# Fitting a nanobody to a DUF3617 family protein

How does a binder cover greasy side chains without stranding the polar groups between them? That is the problem posed by this site on a DUF3617 family protein from Rhodobacterales, where aromatic rings and methionines lie among glutamates, arginines and stretches of backbone.

Target sequence: MRRTMSCLLMCLLASPAFAGPFDGRWELDPASCGAVYSEARVAIADDRIGFVESACRLTNPTAIRGMDSAVLYDMECSGEGMMECSGEGMTWSERILLARDGEAGLLIYSRGFASRRQRCPES

Starting nanobody: QLQLVESGGGLVQAGGSMRLSCAASRNIIGFVVGWHRQAPGKQRELVAKILYDQTKYADSVKGRFTISRDNTKNTVYLQMNSLKVEDTAVYYCAAYLHSLAQTYWGQGTQVTVSS

Computed backbone of the complex, before any changes:
């Protein structure tokens, strides 16, 4: 009887590298990491960043001299925006600065506002 | 960190017009800014929202209400025309920036439409 654990183990070992410096699931409060809905959730995988009501593509990464943990991106987004929406989502472009704050921290800056997220443990 | 102050509410007769203002304490370019309302005994509902020059409206106000913004004054407006008694509610301004993931609410302004 062939063990399916070997196939499953190879799939787990062959999982895409978590190569991007900002890849992860990020929450304002770690207690929310398991919640179905979280307003402050940020999910990053490669060139994609997701917020609770919007999804964006990250392009044109720009390194910042003297700030090795930070990258400036162009961001192209679509989504609803906050409160209940009565129609199709909106589209927009903006710039976003992402920076690591240690292993567990993510700093987000856009349009004069900043916030910090903590990395969710893997489940 | 961001304060929102509504003004312009009050008493108006059905069929009349009223303009609400939402003044922000800081630049709100890039925020989704919305007007919500809550009538007695009802859940709060979105009335209109604006992001840059994109606007969306609840079906119940479409054609009667207009949301607009003046970025030089950090202010968003709700022009309400052809008012109905069912438009009676407390109207709240809210602002949301996705990358901040936080919604800022004003304290609300009462709109009362009398027959």
């Amino acid at each position: 009887m062939r063990r399916t654990m070997s196939c499953l183990l190879m799939c787990l070992l062959a999982s895409p590298a978590f190569a991007g410096p900002f890849d992860g699931r990020w929450e304002l409060d770690p207690a929310s990491c398991g919640a179905v809905y979280s307003e402050a959730r940020v999910a990053i995988a490669d060139d994609r960043i997701g917020f609770v009501e919007s999804a964006c593509r990250l392009t044109n990464p720009t390194a910042i001299r003297g700030m090795d943990s930070a990258v400036l991106y162009d961001m192209e987004c679509s989504g609803e925006g906050m409160m209940e929406c009565s129609g199709e989502g909106m589209t927009w472009s903006e710039r976003i600065l992402l920076a690591r704050d240690g292993e567990a921290g993510l700093l987000i800056y856009s349009r004069g506002f900043a916030s910090r997220r903590q990395r969710c443990p893997e489940s | 960190q961001l304060q929102l102050v509504e003004s312009g509410g009050g008493l108006v007769q059905a069929g009349g017009s009223m303009r609400l203002s939402c003044a922000a304490s800081r630049n709100i370019i890039g925020f989704v800014v919305g007007w919500h309302r809550q009538a007695p005994g009802k859940q709060r509902e979105l009335v209109a929202k604006i992001l840059y020059d994109q606007t969306k409206y609840a079906d119940s106000v479409k054609g009667r209400f207009t949301i607009s913004r003046d970025n030089t004054k950090n202010t968003v407006y709700l022009q309400m025309n052809s008012l109905k008694v069912e438009d009676t509610a407390v109207y709240y301004c809210a602002a949301y920036l996705h990358s901040l993931a936080q919604t800022y609410w004003g304290q609300g302004t009462q709109v009362t439409v009398s027959s």

All structures, and all gains or losses in binding, are computed rather than measured. Residues are numbered sequentially along each chain, not by an antibody scheme. Each candidate is made from the running best, initially the starting nanobody, and compared with it.

## 1. L97Y and H98N

In CDR3, L97 rests on target F113, and H98 on target F51 and W92. Is the L97Y/H98N candidate predicted to bind more strongly?

No, it appears to bind more weakly. Y97 hydrogen-bonds to target E94 and S110, and N98 to target S54, but position 98 leaves target W92, and binder K49 loses its salt bridge. The new polar contacts may not repay those losses.

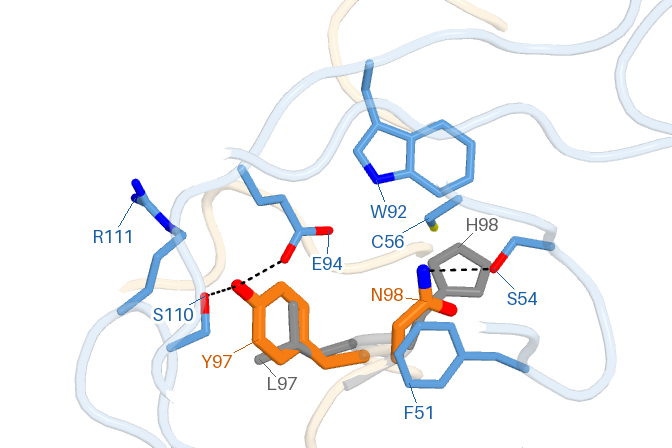
L97Y and H98N, with old side chains gray, new ones orange, and target residues including F51, W92 and E94 blue. Throughout, dashed lines are the polar contacts of just the one model drawn; the text follows the consensus of the predictions, so the two can differ.

## 2. G30P and F31Y

In CDR1, G30 grazes target R111 and F31 lies against target F113. If we make G30P and F31Y, do we lose affinity?

Yes, predicted affinity falls sharply, and no reliable binding arrangement emerges. Proline may restrict the loop, but neither substitution can be singled out.

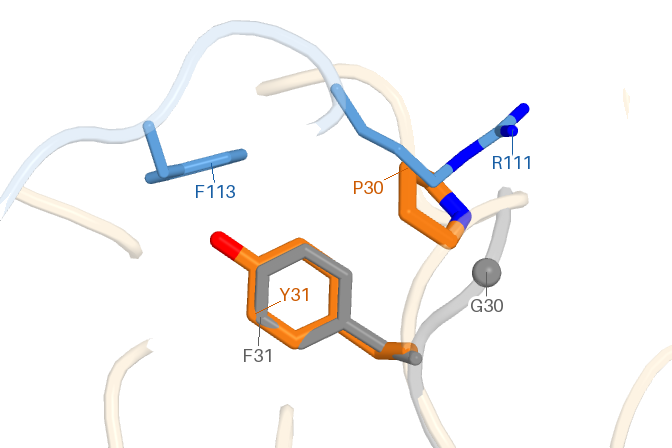
G30P and F31Y laid onto the earlier design's pose, beside target R111 and F113.

## 3. K49R

K49 in CDR2 forms a salt bridge with target E80, hydrogen-bonds to its backbone and touches target M90. What is the expected effect of K49R?

It is expected to diminish binding. Arginine keeps the methionine contact but loses both links to target E80. Since the charge is unchanged, lysine's shape probably matters.

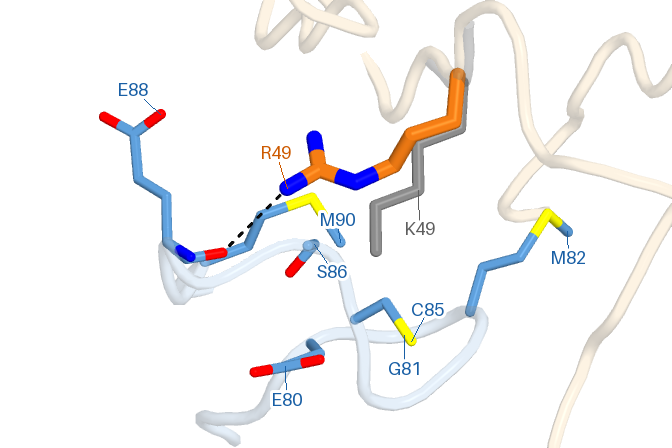
K49R near target E80, M82 and M90.

## 4. S99H

S99 in CDR3 touches target F51. Is the S99H candidate going to bind worse?

No, it is predicted to bind better and becomes the running best. H99 contacts target F51, I108 and S110 and hydrogen-bonds to the backbone of target S110 and F113, while its own backbone bonds to target S115 and R117. The larger residue seems to fill unused space and seat the loop against the target's strands.

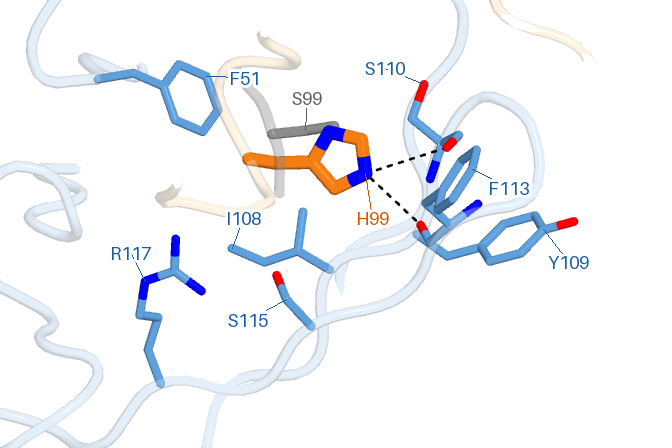
S99H among target F51, I108, S110 and F113.

## 5. V32S and K56Y

V32 in CDR1 sits against target G81 and M82, and K56 in CDR2 against target E88 and M90. What would you expect from V32S with K56Y?

Expect weaker binding. S32 hydrogen-bonds to the backbone of target G81, and Y56 meets target S86 and E88. Each position gives up a methionine contact, which may account for the decline.

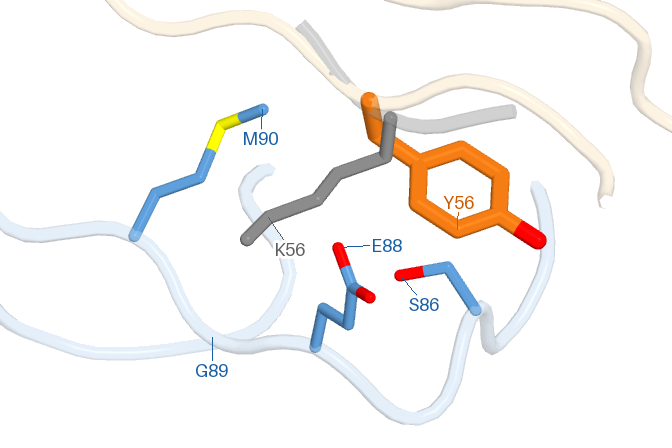
K56Y beside target S86, E88 and M90.

## 6. L100F and A101N

In CDR3, L100 leans on target F113 and A101 on target A40. Is the L100F/A101N candidate predicted to bind more strongly?

No, it appears far weaker. N101 keeps its neighbor, but F100 trades target F113 for S115, and binder H99 loses hydrogen bonds to both. The added bulk may unseat the loop.

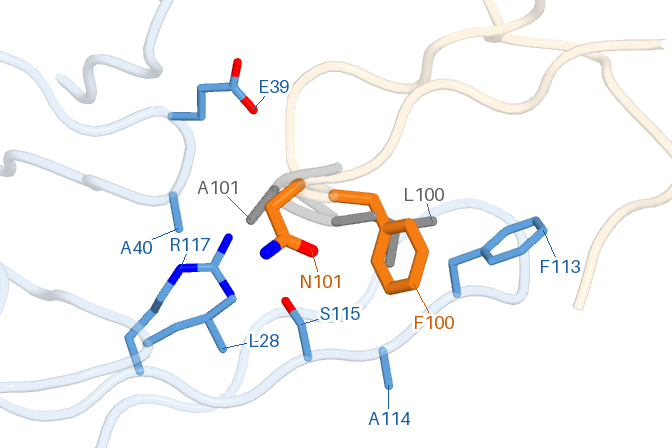
L100F and A101N with target A40, F113 and S115.

## 7. K49F and Y52I

Binder K49 now bonds to the backbone of target E80 and G81 and touches target M82 and M90. Y52, also in CDR2, lies on target W92 and hydrogen-bonds to target R111. Do K49F and Y52I cost affinity?

Yes, modelled affinity drops steeply. The nanobody cannot be placed with confidence, so new contacts are unknown. Removing two hydrogen-bonding side chains is a plausible cause.

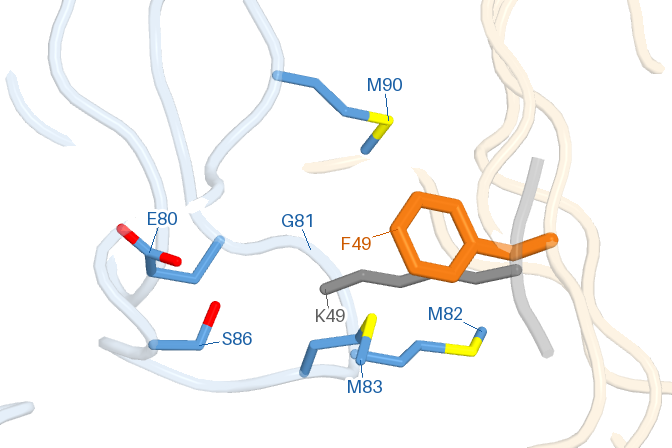
K49F with target E80, G81, M82 and M90.

## 8. F31V and K49L

Binder F31 meets target F113, while binder K49 holds the backbone of target E80 and G81. How are F31V and K49L expected to affect binding?

They are expected to diminish it greatly. V31 hardly reaches target F113, L49 retains only target M90, and binder Y52 leaves target W92. Lost aromatic packing and lost hydrogen bonds could both contribute.

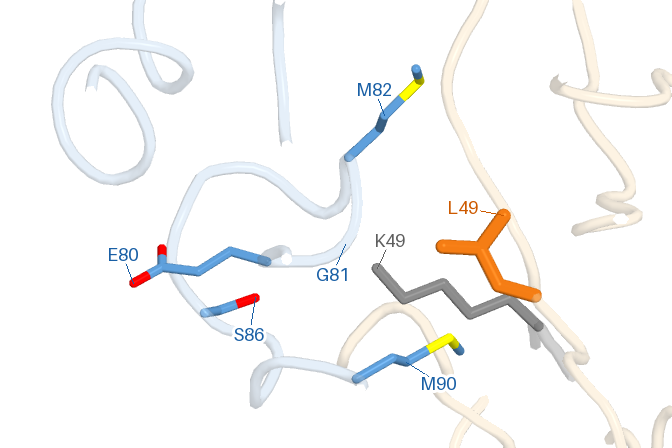
K49L near target E80, G81 and M90.

## 9. V32N

Binder V32 still rests on target G81 and M82. Will the V32N candidate bind worse?

Yes, the prediction is worse. N32 only brushes these residues, and binder Y96 loses contact with target E53. In this arrangement, a polar amide seems a poor replacement for valine's packing.

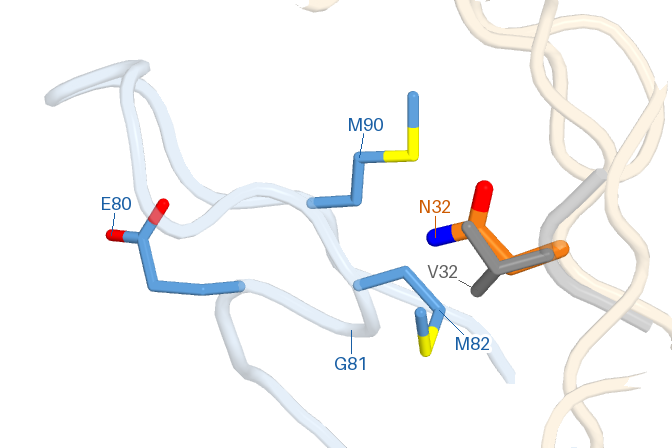
V32N beside target E80, G81, M82 and M90.

## 10. F31M and A101K

Binder F31 contacts target F113, and binder A101 contacts target A40. What should we expect from F31M with A101K?

Expect much weaker binding. No trustworthy model of the complex results, so contacts cannot explain it. Lysine may be too long for its spot, or methionine may replace the ring poorly.

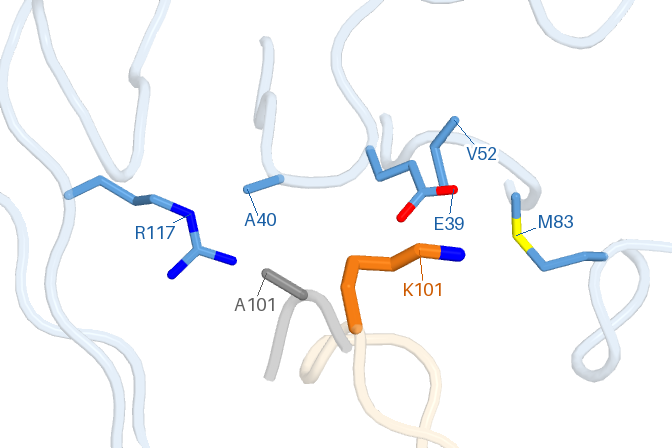
A101K with target E39, A40 and R117.

## 11. L51F and A101G

L51 in CDR2 lies against target M90 and W92, and binder A101 against target A40. Is the L51F/A101G candidate predicted to bind more strongly?

Yes, it appears stronger, and both substitutions join the running best. Binder F51 keeps the same partners, G101 makes little contact, and binder T103 gains a backbone hydrogen bond to target E39. A ring may suit the methionine and tryptophan, and glycine may let CDR3 settle, but their shares cannot be separated.

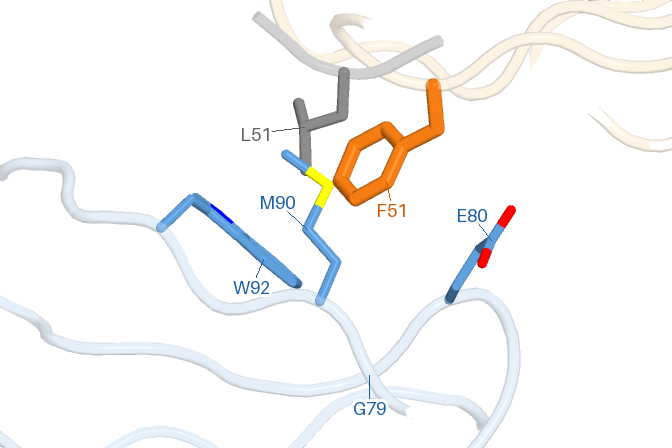
L51F against target M90 and W92.

## 12. R26Y and G101H

R26 in CDR1 hydrogen-bonds to the backbone of target G112 and rests on target F113. Binder G101 skims target L28, E39, A40 and R117. If we make R26Y and G101H, do we lose affinity?

Yes, predicted affinity falls a long way. Y26 keeps the packing without the hydrogen bond, and H101 presses on target L28 and A40. The nanobody shifts and its T103 lets go of target E39, possibly through crowding.

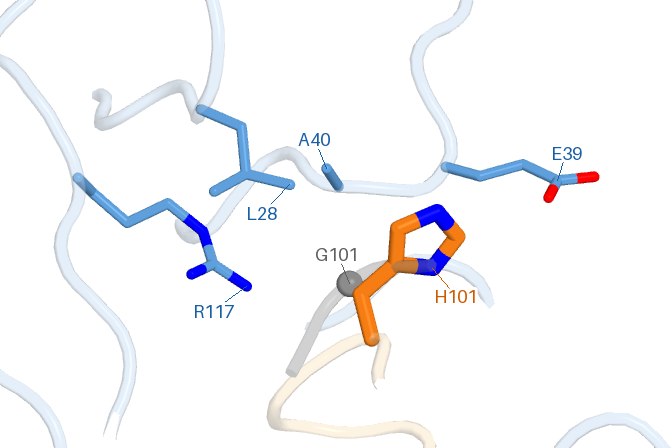
G101H among target L28, E39, A40 and R117.

## 13. H98Y

Binder H98 touches target F51 and W92 and now hydrogen-bonds to target S54 and E94. What is the expected effect of H98Y?

It is expected to diminish binding severely. Tyrosine contacts target F51, M75 and E94 but makes neither hydrogen bond. Histidine's compact, polar ring probably fits this mixed pocket better.

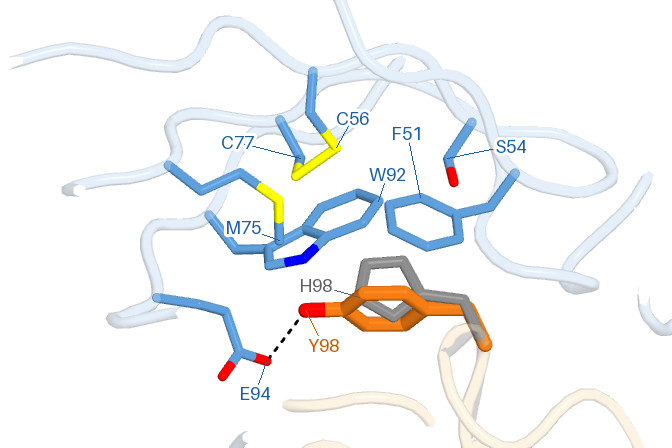
H98Y among target F51, S54, M75, W92 and E94.

## 14. V32N and H99I

Binder V32 now has no consistent partner. Binder H99 contacts target F51, I108 and S110 and hydrogen-bonds to the target's backbone. Is the V32N/H99I candidate going to bind worse?

No, it is predicted to bind better, and both substitutions are carried forward. N32 only grazes target E53 and M82. I99 nestles against target I96, I108, S110 and F113, keeping its backbone bonds to target S115 and R117. This hydrophobic fit is a plausible reason, as V32N alone is unfavorable in candidate 9, though there valine has contacts to lose.

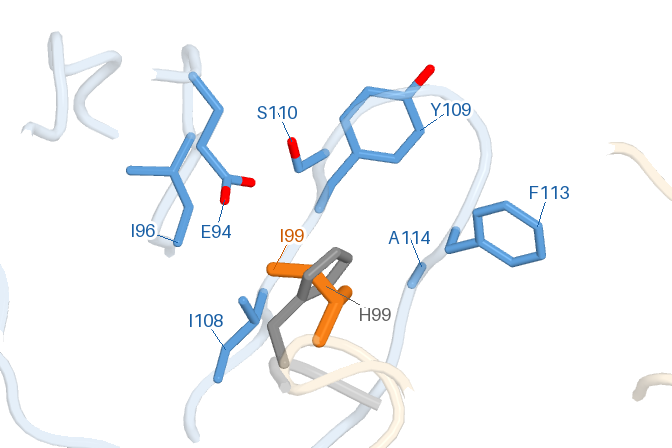
H99I among target I96, I108, S110 and F113.

## 15. I29R and K49I

The backbone of I29 in CDR1 hydrogen-bonds to target R111, while binder K49 now only brushes target M82 and M83. What would you expect from I29R with K49I?

Expect weaker binding. R29 brings a positive charge close to target R111, and I49 scarcely reaches target M82. Repulsion is a reasonable explanation, although either substitution could contribute.

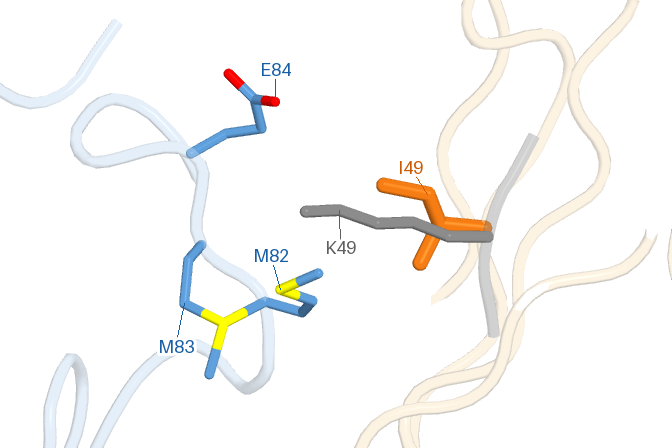
K49I near target M82, M83 and E84.

## 16. Y52R and G101A

Binder Y52 covers target M90 and W92, and binder G101 makes only glancing contact around target A40. Is the Y52R/G101A candidate predicted to bind more strongly?

No, it appears much weaker. R52 keeps both partners but sits near the like charge of target R111. A101 touches target A40, while CDR3 loses hydrogen bonds to target E39 and R117. Repulsion and a disturbed loop may both count.

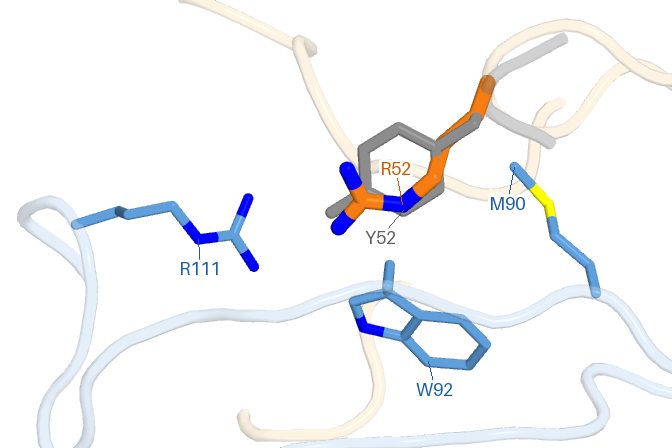
Y52R beside target M90, W92 and R111.

## 17. K56F

Binder K56 now touches target M83 and hydrogen-bonds to its backbone. If we make K56F, do we lose affinity?

No, predicted affinity is about the same, and the running best keeps its lysine. F56 lies against target E84 instead, apparently exchanging one modest contact for another.

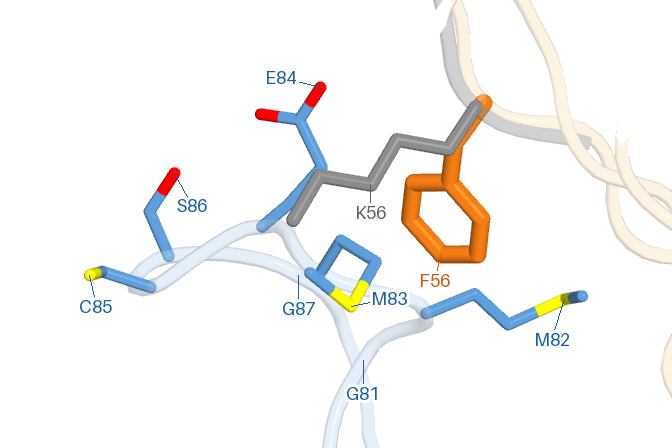
K56F near target M83 and E84.

## 18. R26G and L100V

Binder R26 and L100 both contact target F113, and R26 also bonds to the backbone of target G112. Will the R26G/L100V candidate bind worse?

Yes, it is predicted to bind worse. V100 still reaches target F113, but G26 has no lasting contact, and binder I99 loses target I96. Trimming these side chains probably loosens the grip on this patch.

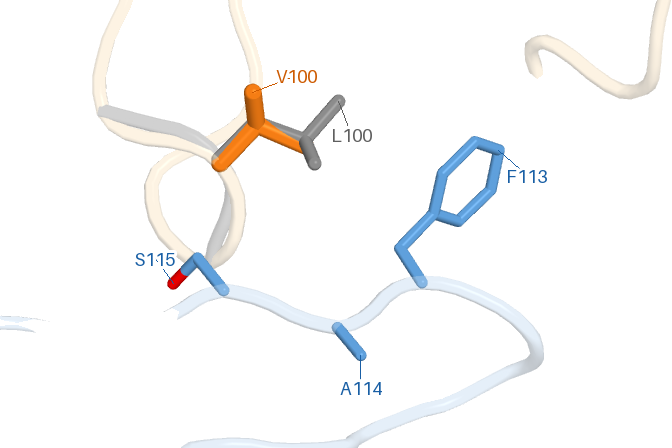
L100V beside target F113, A114 and S115.

## What does this target want from a binder?

The best design overall is candidate 14, which carries V32N, L51F, S99I and A101G relative to the start. It is predicted to bind far better than the starting nanobody, with a confidently modelled interface.

Final sequence: QLQLVESGGGLVQAGGSMRLSCAASRNIIGFNVGWHRQAPGKQRELVAKIFYDQTKYADSVKGRFTISRDNTKNTVYLQMNSLKVEDTAVYYCAAYLHILGQTYWGQGTQVTVSS

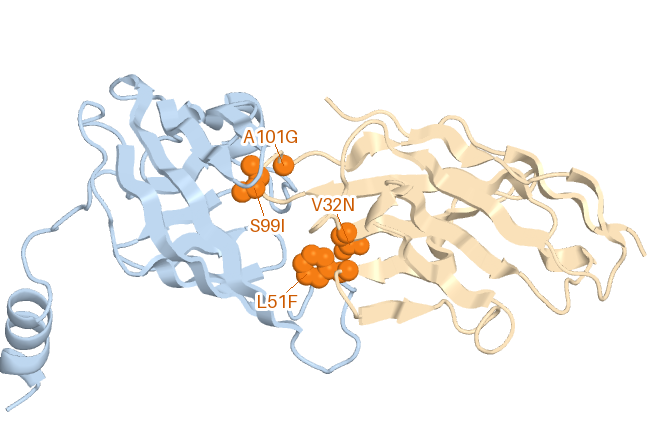
The final complex, with the target pale blue, the binder pale orange and side chains that differ from the start as orange spheres.

The predictions favor an interface centered on CDR3. Binder position 99 suits a side chain larger than serine, with isoleucine in the best design filling the patch at target I96 and I108 while its backbone hydrogen-bonds to the target. Position 98 favors histidine, which combines packing with a bond to target E94. Glycine appears to suit position 101, near the bonds from binder Y96 and T103 to target E39.

Around this core, the favored design surrounds target F113 with binder R26, F31, L97 and L100, and covers target M90 and W92 with aromatic rings at binder positions 51 and 52. Binder position 56 accepts lysine or phenylalanine.

The predictions disfavor tyrosine at binder position 98 and replacing binder K49, even though that lysine makes little contact in the end. On the less certain evidence of paired substitutions, they also disfavor bulk at position 101, changes to binder R26 or F31, and positive charge beside target R111.